# Mutational analysis of a nanobody designed against a DUF2190 family protein

Target, a DUF2190 family protein from Gammaproteobacteria: MAKNYVSTGSQHTFVAPAGGVTSGKPVKIGALTVVPLESAAAGEEFSGALGGVWLLPCDTALTLGAAVKWDGAKLVADTTKDADDFGKLLSGGASGYAEALIVQ

Starting nanobody: QVQLQESGGGLVQAGGSLRLSCAASGSISSISVMGWYRQAPGKEREFVATISSYGLPNYADSVKGRFTISRDNAKNTVYLQMNSLKPEDTAVYYCAVLQVLGRGPRRIKKYWGQGTQVTVSS

This is the structural model for those sequences.
């Protein structure tokens, strides 16, 4: 192992932004797409995932392989203005939820 | 195995309200999503509302503002408060849960209730 190896980068410790974070609800931290692994109040530390596949609410019109953003409540088309980048779908959204891969 | 028991359906006049309940039992420790779907005669089952274990709701456009989904994690029960009901809401309403199974590649299982009839008369 290289002496400067720290971690796989699959998760990391962050400071919760204004408004805090909710476990399982995506947040943007700078340019990063993060899914908190725990809830935290603003200014507190939390562990957040930087990758992986997540079950999230989703627009029903979106299909497997679609590029998606997060609008604060659900996954939406990547053409949506003022939504945060998220990644790509691994399932369709017809059931109101989808499996979504974080793509940084 | 997850078993689902719906209740609260019935006949109601247009503009009225009903509250549906669905209790989950069995192997319930990894239920990730609970929700409601409906099927009118001659139509495909359609999404109504879902709620995650973290309280993130999602609604079909046709019910947004009129229906409210909620979840009691201690009781593993999901509720659907249906207000301002319309004849178009007439359907069999199905509870569904989505369970994420651990170990190795993640697997997801979906379970359905037997359904409860909601009839909205004009």
């Amino acid at each position: 192992m290289a002496k400067n190896y720290v971690s796989t980068g699959s998760q990391h410790t962050f400071v919760a932004p204004a408004g805090g974070v909710t476990s399982g609800k995506p947040v943007k931290i700078g340019a990063l797409t993060v899914v908190p692994l725990e809830s935290a109040a603003a200014g507190e530390e939390f562990s957040g995932a930087l990758g992986g596949v997540w079950l999230l609410p989703c627009d029903t019109a979106l299909t497997l392989g679609a590029a998606v953003k997060w609008d604060g409540a659900k996954l939406v088309a990547d053409t949506t203005k003022d939504a945060d980048d998220f990644g790509k779908l691994l399932s369709g959204g017809a059931s109101g939820y989808a499996e979504a891969l974080i793509v940084q | 195995q997850v078993q689902l028991q719906e209740s609260g359906g019935g006949l109601v006049q247009a503009g009225g309200s009903l509250r549906l309940s669905c209790a989950a039992s069995g192997s319930i420790s990894s239920i990730s999503v609970m929700g409601w779907y409906r099927q009118a005669p001659g139509k495909e089952r359609e999404f109504v509302a879902t709620i995650s274990s973290y309280g993130l709701p999602n609604y079909a456009d046709s019910v947004k503002g009129r229906f409210t989904i909620s979840r009691d994690n201690a009781k593993n029960t999901v509720y659907l408060q249906m207000n301002s009901l319309k004849p178009e809401d007439t359907a069999v309403y199905y509870c569904a849960v989505l369970q994420v199974l651990g170990r190795g590649p993640r697997r997801i299982k979906k379970y359905w209730g037997q359904g409860t009839q909601v009839t909205v008369s004009s």

The target site comprised strand residues L55, L56, P57, W70, Y97 and E99, with loops around K25, T60, A73 and S95. Binder framework residues Y37 and F47 met the S95 loop, CDR2 lay around target K25 and P57, and CDR3 reached target L55, Y97 and E99. Numbering is sequential along each chain and follows no antibody scheme. All structures and binding outcomes were computed, and none was measured.

## 1. T50V

Binder T50, in CDR2, only grazed target S95, G96 and Y97. Incorporating T50V was predicted to boost affinity over the starting design. V50 packed against target G96, suggesting that a methyl group suited this spot better than a hydroxyl. This mutant became the baseline, the best design so far.

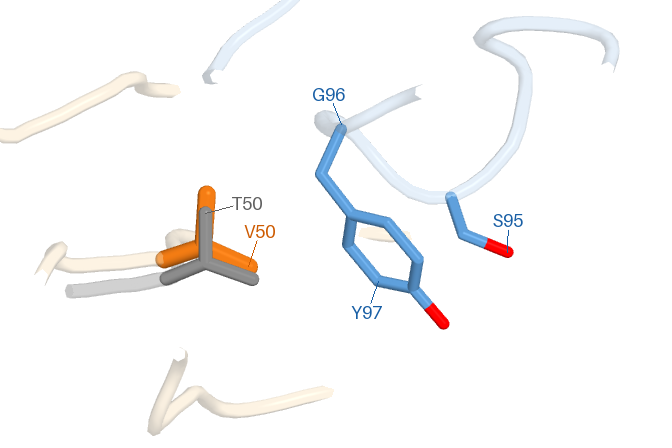
T50V beside target S95, G96 and Y97, with the old side chain gray, the new one orange and target residues blue. Dashes in these pictures mark polar contacts in a single prediction; a bond that most other predictions lack is treated as absent in the text.

## 2. Y54N+L98K

Binder Y54 (CDR2) rested on target G24 and K25, and L98 (CDR3) on target L55 and Y97. The effect of Y54N+L98K was to reduce predicted binding sharply. No reliable pose emerged. Placing a charge against a hydrophobic patch may have been costly, although the two mutations were not separated.

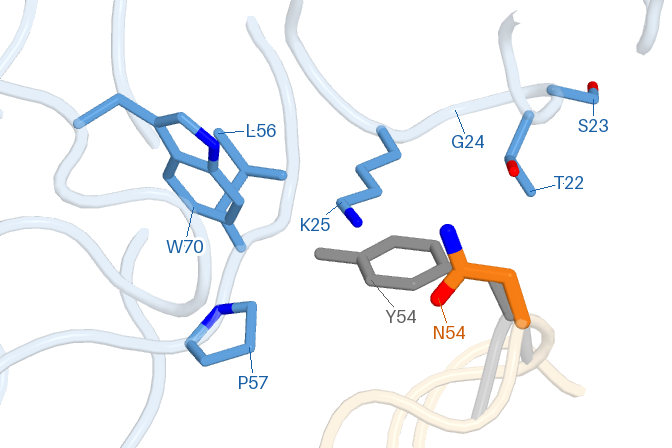
Y54N laid onto the baseline pose, near target S23, G24 and K25.

## 3. L98Y+R106N

In CDR3, L98 lay against target L55 and Y97, whereas R106 had no lasting contact. The L98Y+R106N mutant was modelled to bind less tightly than the baseline. Y98 merely brushed target S95 and N106 stayed free, although binder Y54 gained contact with target S23. Loss of the leucine's packing was the likelier cause.

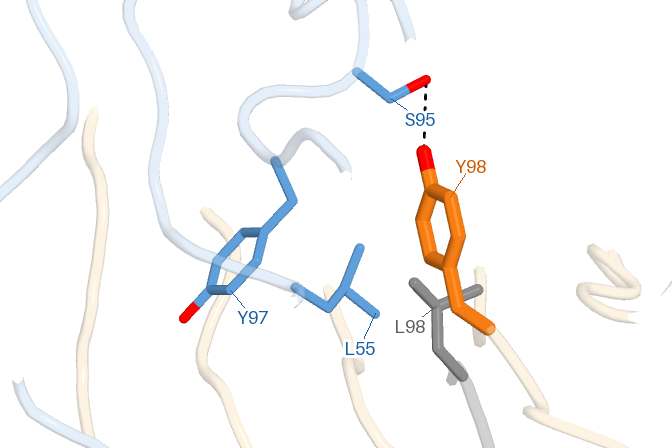
L98Y with target L55, S95 and Y97.

## 4. L56Y+L98F

Binder L56 (CDR2) leaned on target K25, and L98 on target L55 and Y97. Incorporating L56Y+L98F was predicted to reduce affinity greatly. Y56 hydrogen-bonded to target K25 and packed against K25 and A73, while F98 kept both of the leucine's partners. These contacts did not explain the loss, though the larger rings may have fitted poorly.

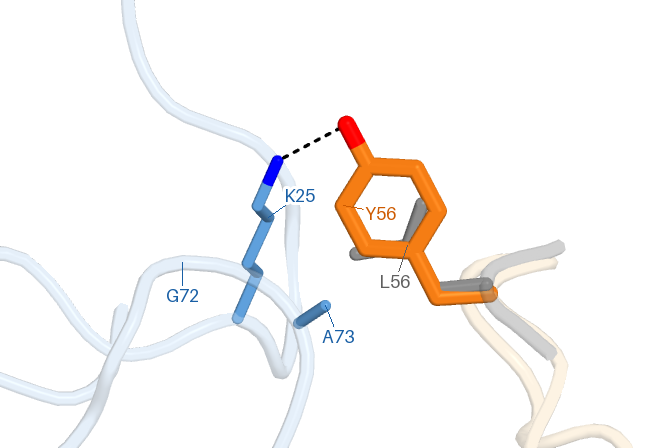
L56Y with target K25, G72 and A73.

## 5. N58Y

Binder N58, in CDR2, hydrogen-bonded to the backbone of target C58 and G96. What N58Y did was weaken computed binding severely. The complex could not be modelled with confidence. A compact amide can bridge two backbone segments, and a bulky tyrosine probably could not.

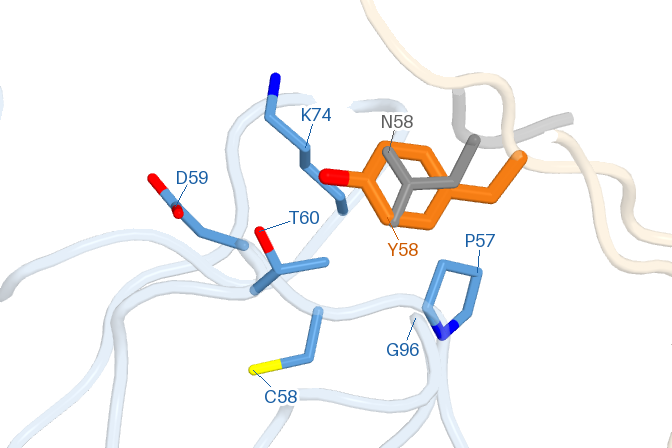
N58Y among target P57, C58, T60 and G96.

## 6. L56Y

Binder L56, which contacted target K25, was here mutated alone. The L56Y mutant was expected to bind less tightly than the baseline. Y56 hydrogen-bonded to target K25 and lay against K25, G72 and A73, so extra contacts brought no advantage. The loss was smaller than in mutant 4, suggesting that L98F had added a penalty there.

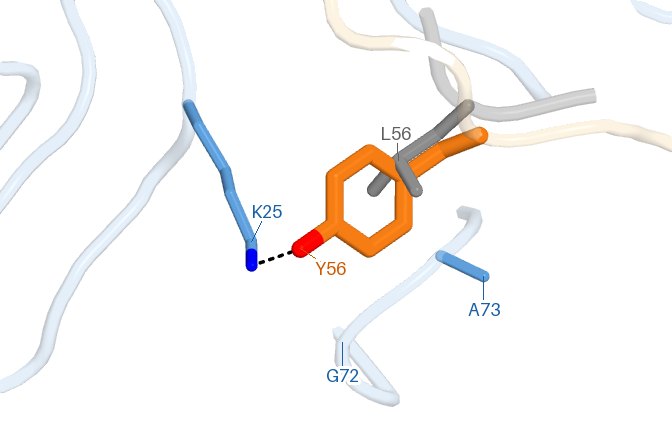
L56Y beside target K25, G72 and A73.

## 7. N58Y+R106Y

Binder N58 bridged the backbone of target C58 and G96, while R106 lacked a stable partner. Incorporating N58Y+R106Y lowered predicted affinity steeply. The pose was again uncertain, and R106Y evidently did not compensate for losing the asparagine.

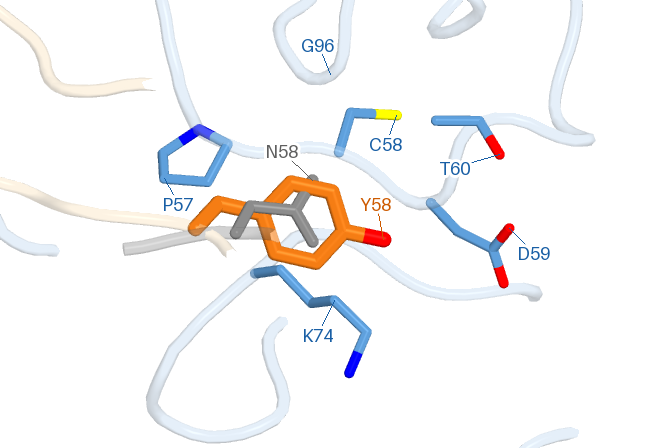
N58Y near target C58, T60 and G96.

## 8. Q99E

Binder Q99, in CDR3, made no persistent contact with the target. In essence, Q99E left predicted binding as it was. E99 made none either, which probably explained why the charge was tolerated. The mutation was not retained.

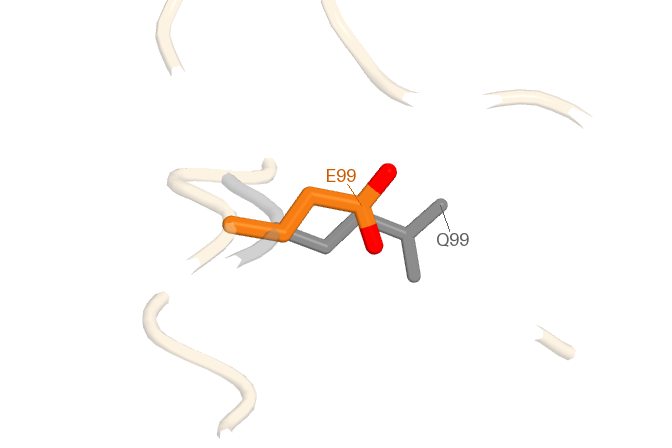
Q99E, with the old binder laid onto the new pose and no target residue close enough to draw.

## 9. V100D

Binder V100, in CDR3, lightly touched target L55. The V100D mutant bound less tightly than the baseline in the prediction. D100 lost that contact, and a carboxylate was probably unsuited to the edge of a hydrophobic patch.

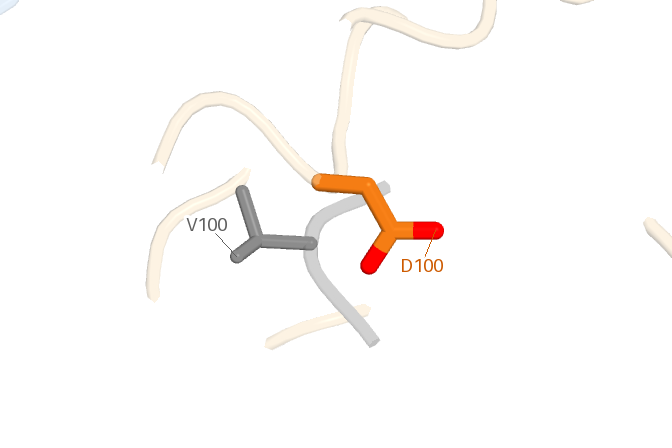
V100D, with the old binder laid onto the new pose and no target residue within drawing range.

## 10. S52I+R103G

Neither binder S52 (CDR2) nor R103 (CDR3) engaged the target consistently. Incorporating S52I+R103G was predicted to boost affinity greatly. I52 packed against target L56 and P57, binder Y54 gained contact with target S23, and G103 remained unengaged. New hydrophobic packing at 52 was the likelier explanation, although neither mutation was tested alone. Both entered the baseline.

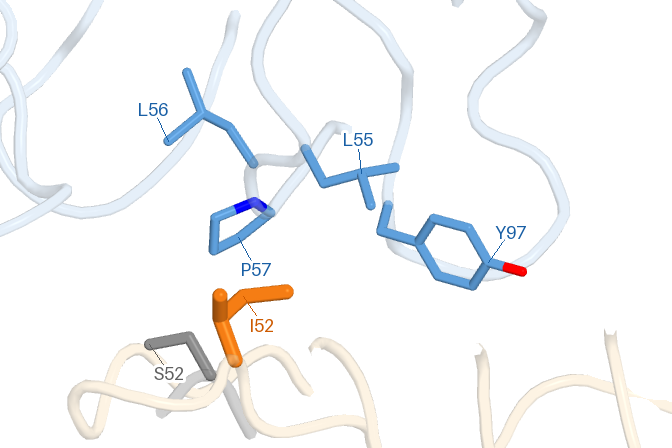
S52I with target L55, L56, P57 and Y97.

## 11. V100I

Binder V100 still only skimmed target L55. The V100I mutation left computed binding essentially unchanged. I100 sat more fully against L55, but binder I108 lost its contact with target E99, possibly cancelling the gain. The baseline kept valine.

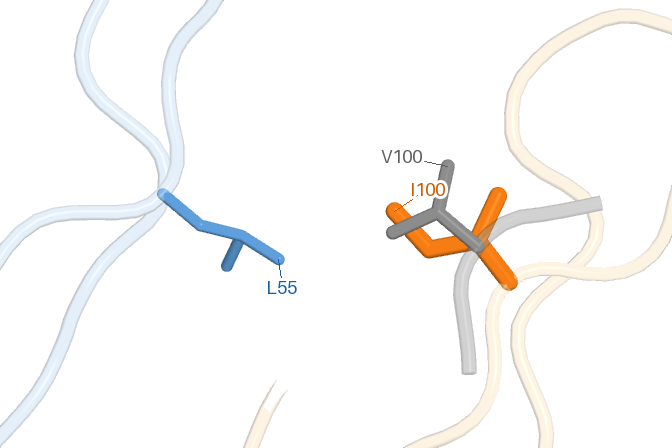
V100I beside target L55.

## 12. P57Q+K110Q

Binder P57 (CDR2) grazed target P57 and A73, and K110 (CDR3) grazed target S95 and Y97. The P57Q+K110Q mutant was modelled to bind more tightly than the baseline. Q57 kept the same marginal contacts, Q110 brushed only target Y97, and binder V50 shifted from target G96 to Y97. These small changes offered no clear explanation. Both mutations were carried forward.

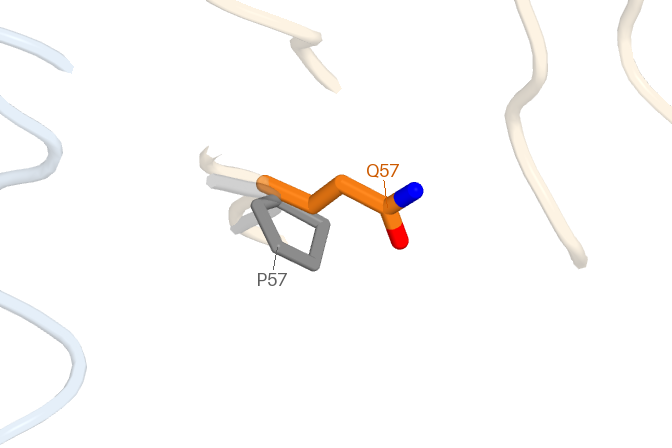
P57Q, with no target residue near enough to be drawn.

## 13. I52S+Q57P

Binder I52 rested on target L56 and P57, while Q57 lightly touched target P57 and A73. Incorporating the reversions I52S+Q57P was predicted to reduce affinity sharply. Neither restored residue held a contact, and binder V50 regained target G96. Because G103 and Q110 were still present, the result pointed to the CDR2 pair, most plausibly the packing of I52.

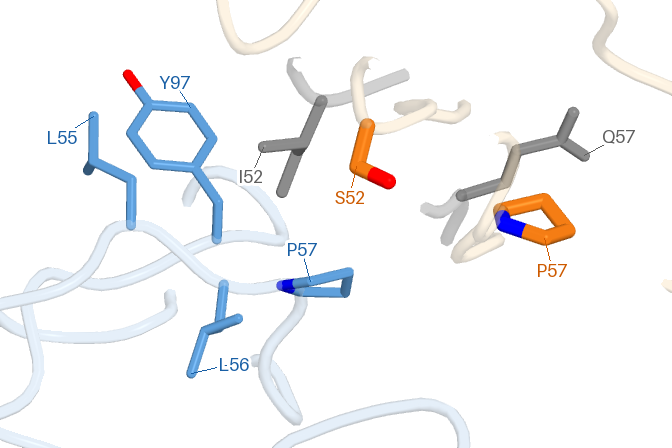
I52S+Q57P with target L55, L56, P57 and Y97.

## 14. I52M+L56V

Binder I52 contacted target L56 and P57, and binder L56 lay against target K25, P57 and W70. The effect of I52M+L56V was to reduce predicted binding. M52 additionally reached target L55, and binder Y54 exchanged its contact with target S23 for a hydrogen bond to the L55 backbone. The shorter V56 lost target W70, which may have outweighed those gains.

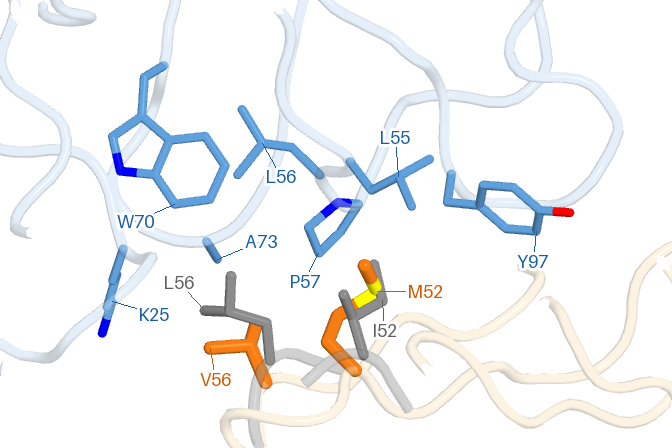
I52M+L56V with target K25, L55, L56, P57 and W70.

## 15. L56I

Binder L56, which touched target K25, P57 and W70, was replaced by its isomer. The L56I mutant was expected to bind less tightly than the baseline. I56 kept target K25 and P57 but, like valine, missed W70. Side chains that branch nearer the backbone appeared less able to reach that ring.

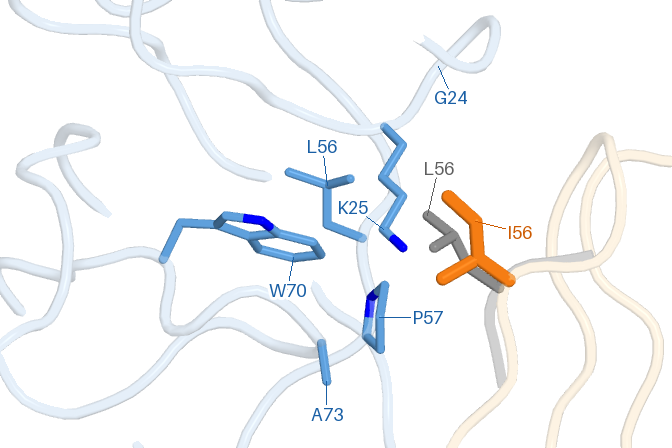
L56I with target K25, P57 and W70.

## 16. I52L+Y54E

Binder I52 sat on target L56 and P57, and Y54 on target S23. Incorporating I52L+Y54E did not appreciably alter predicted affinity. L52 packed against target L55, L56 and P57, while E54 only skimmed target S23 and G24. Either both mutations were tolerated or their effects offset each other, and neither was retained.

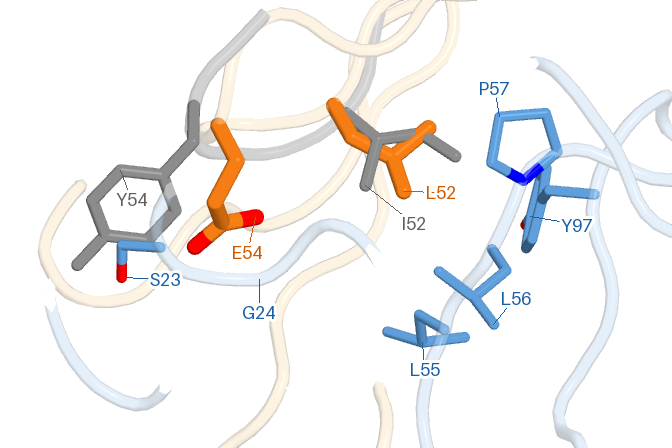
I52L+Y54E with target S23, G24, L55, L56 and P57.

## Final design and target preferences

The best design was mutant 12, carrying T50V+S52I+P57Q+R103G+K110Q. It was predicted to bind far more tightly than the starting nanobody, through a confidently modelled interface.

Final sequence: QVQLQESGGGLVQAGGSLRLSCAASGSISSISVMGWYRQAPGKEREFVAVIISYGLQNYADSVKGRFTISRDNAKNTVYLQMNSLKPEDTAVYYCAVLQVLGGGPRRIKQYWGQGTQVTVSS

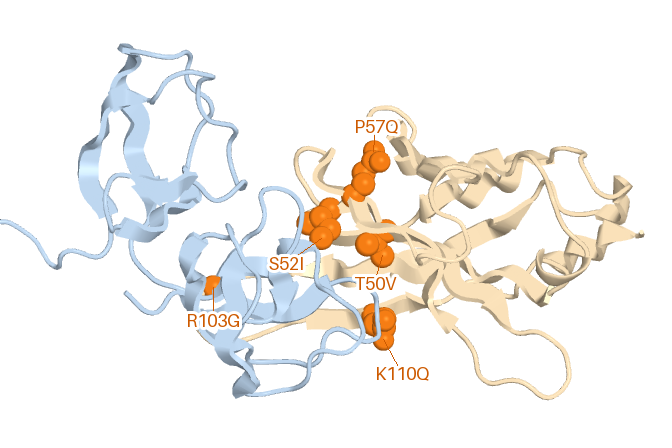
The final complex, with the target pale blue, the binder pale orange and side chains that differ from the start as orange spheres.

The predictions favored closely fitting aliphatic side chains on the target's hydrophobic strands. Binder I52 covered target L56 and P57, binder L56 reached target K25, P57 and W70, and L98 lay on target L55 and Y97. Binder V33 and V50 also met target Y97. Leucine appeared acceptable at binder position 52, whereas every mutant that replaced leucine at 56 or 98 fared worse.

The main polar anchors were directed at the target backbone. Binder N58 bonded to target C58 and G96, and Y37 to target S95, with binder F47 packed alongside. Binder R106 also formed a salt bridge with target E99 in the final model, but neither this bridge nor the framework contacts were tested.

The predictions disfavored tyrosine at binder positions 56 and 58, β-branching at 56 and aspartate at 100. They also disfavored combinations that put an aromatic residue or lysine at 98, or restored serine at 52 with proline at 57. Added bulk or extra contacts did not reliably help, and the favored design paired well-shaped hydrophobic side chains with intact backbone hydrogen bonds.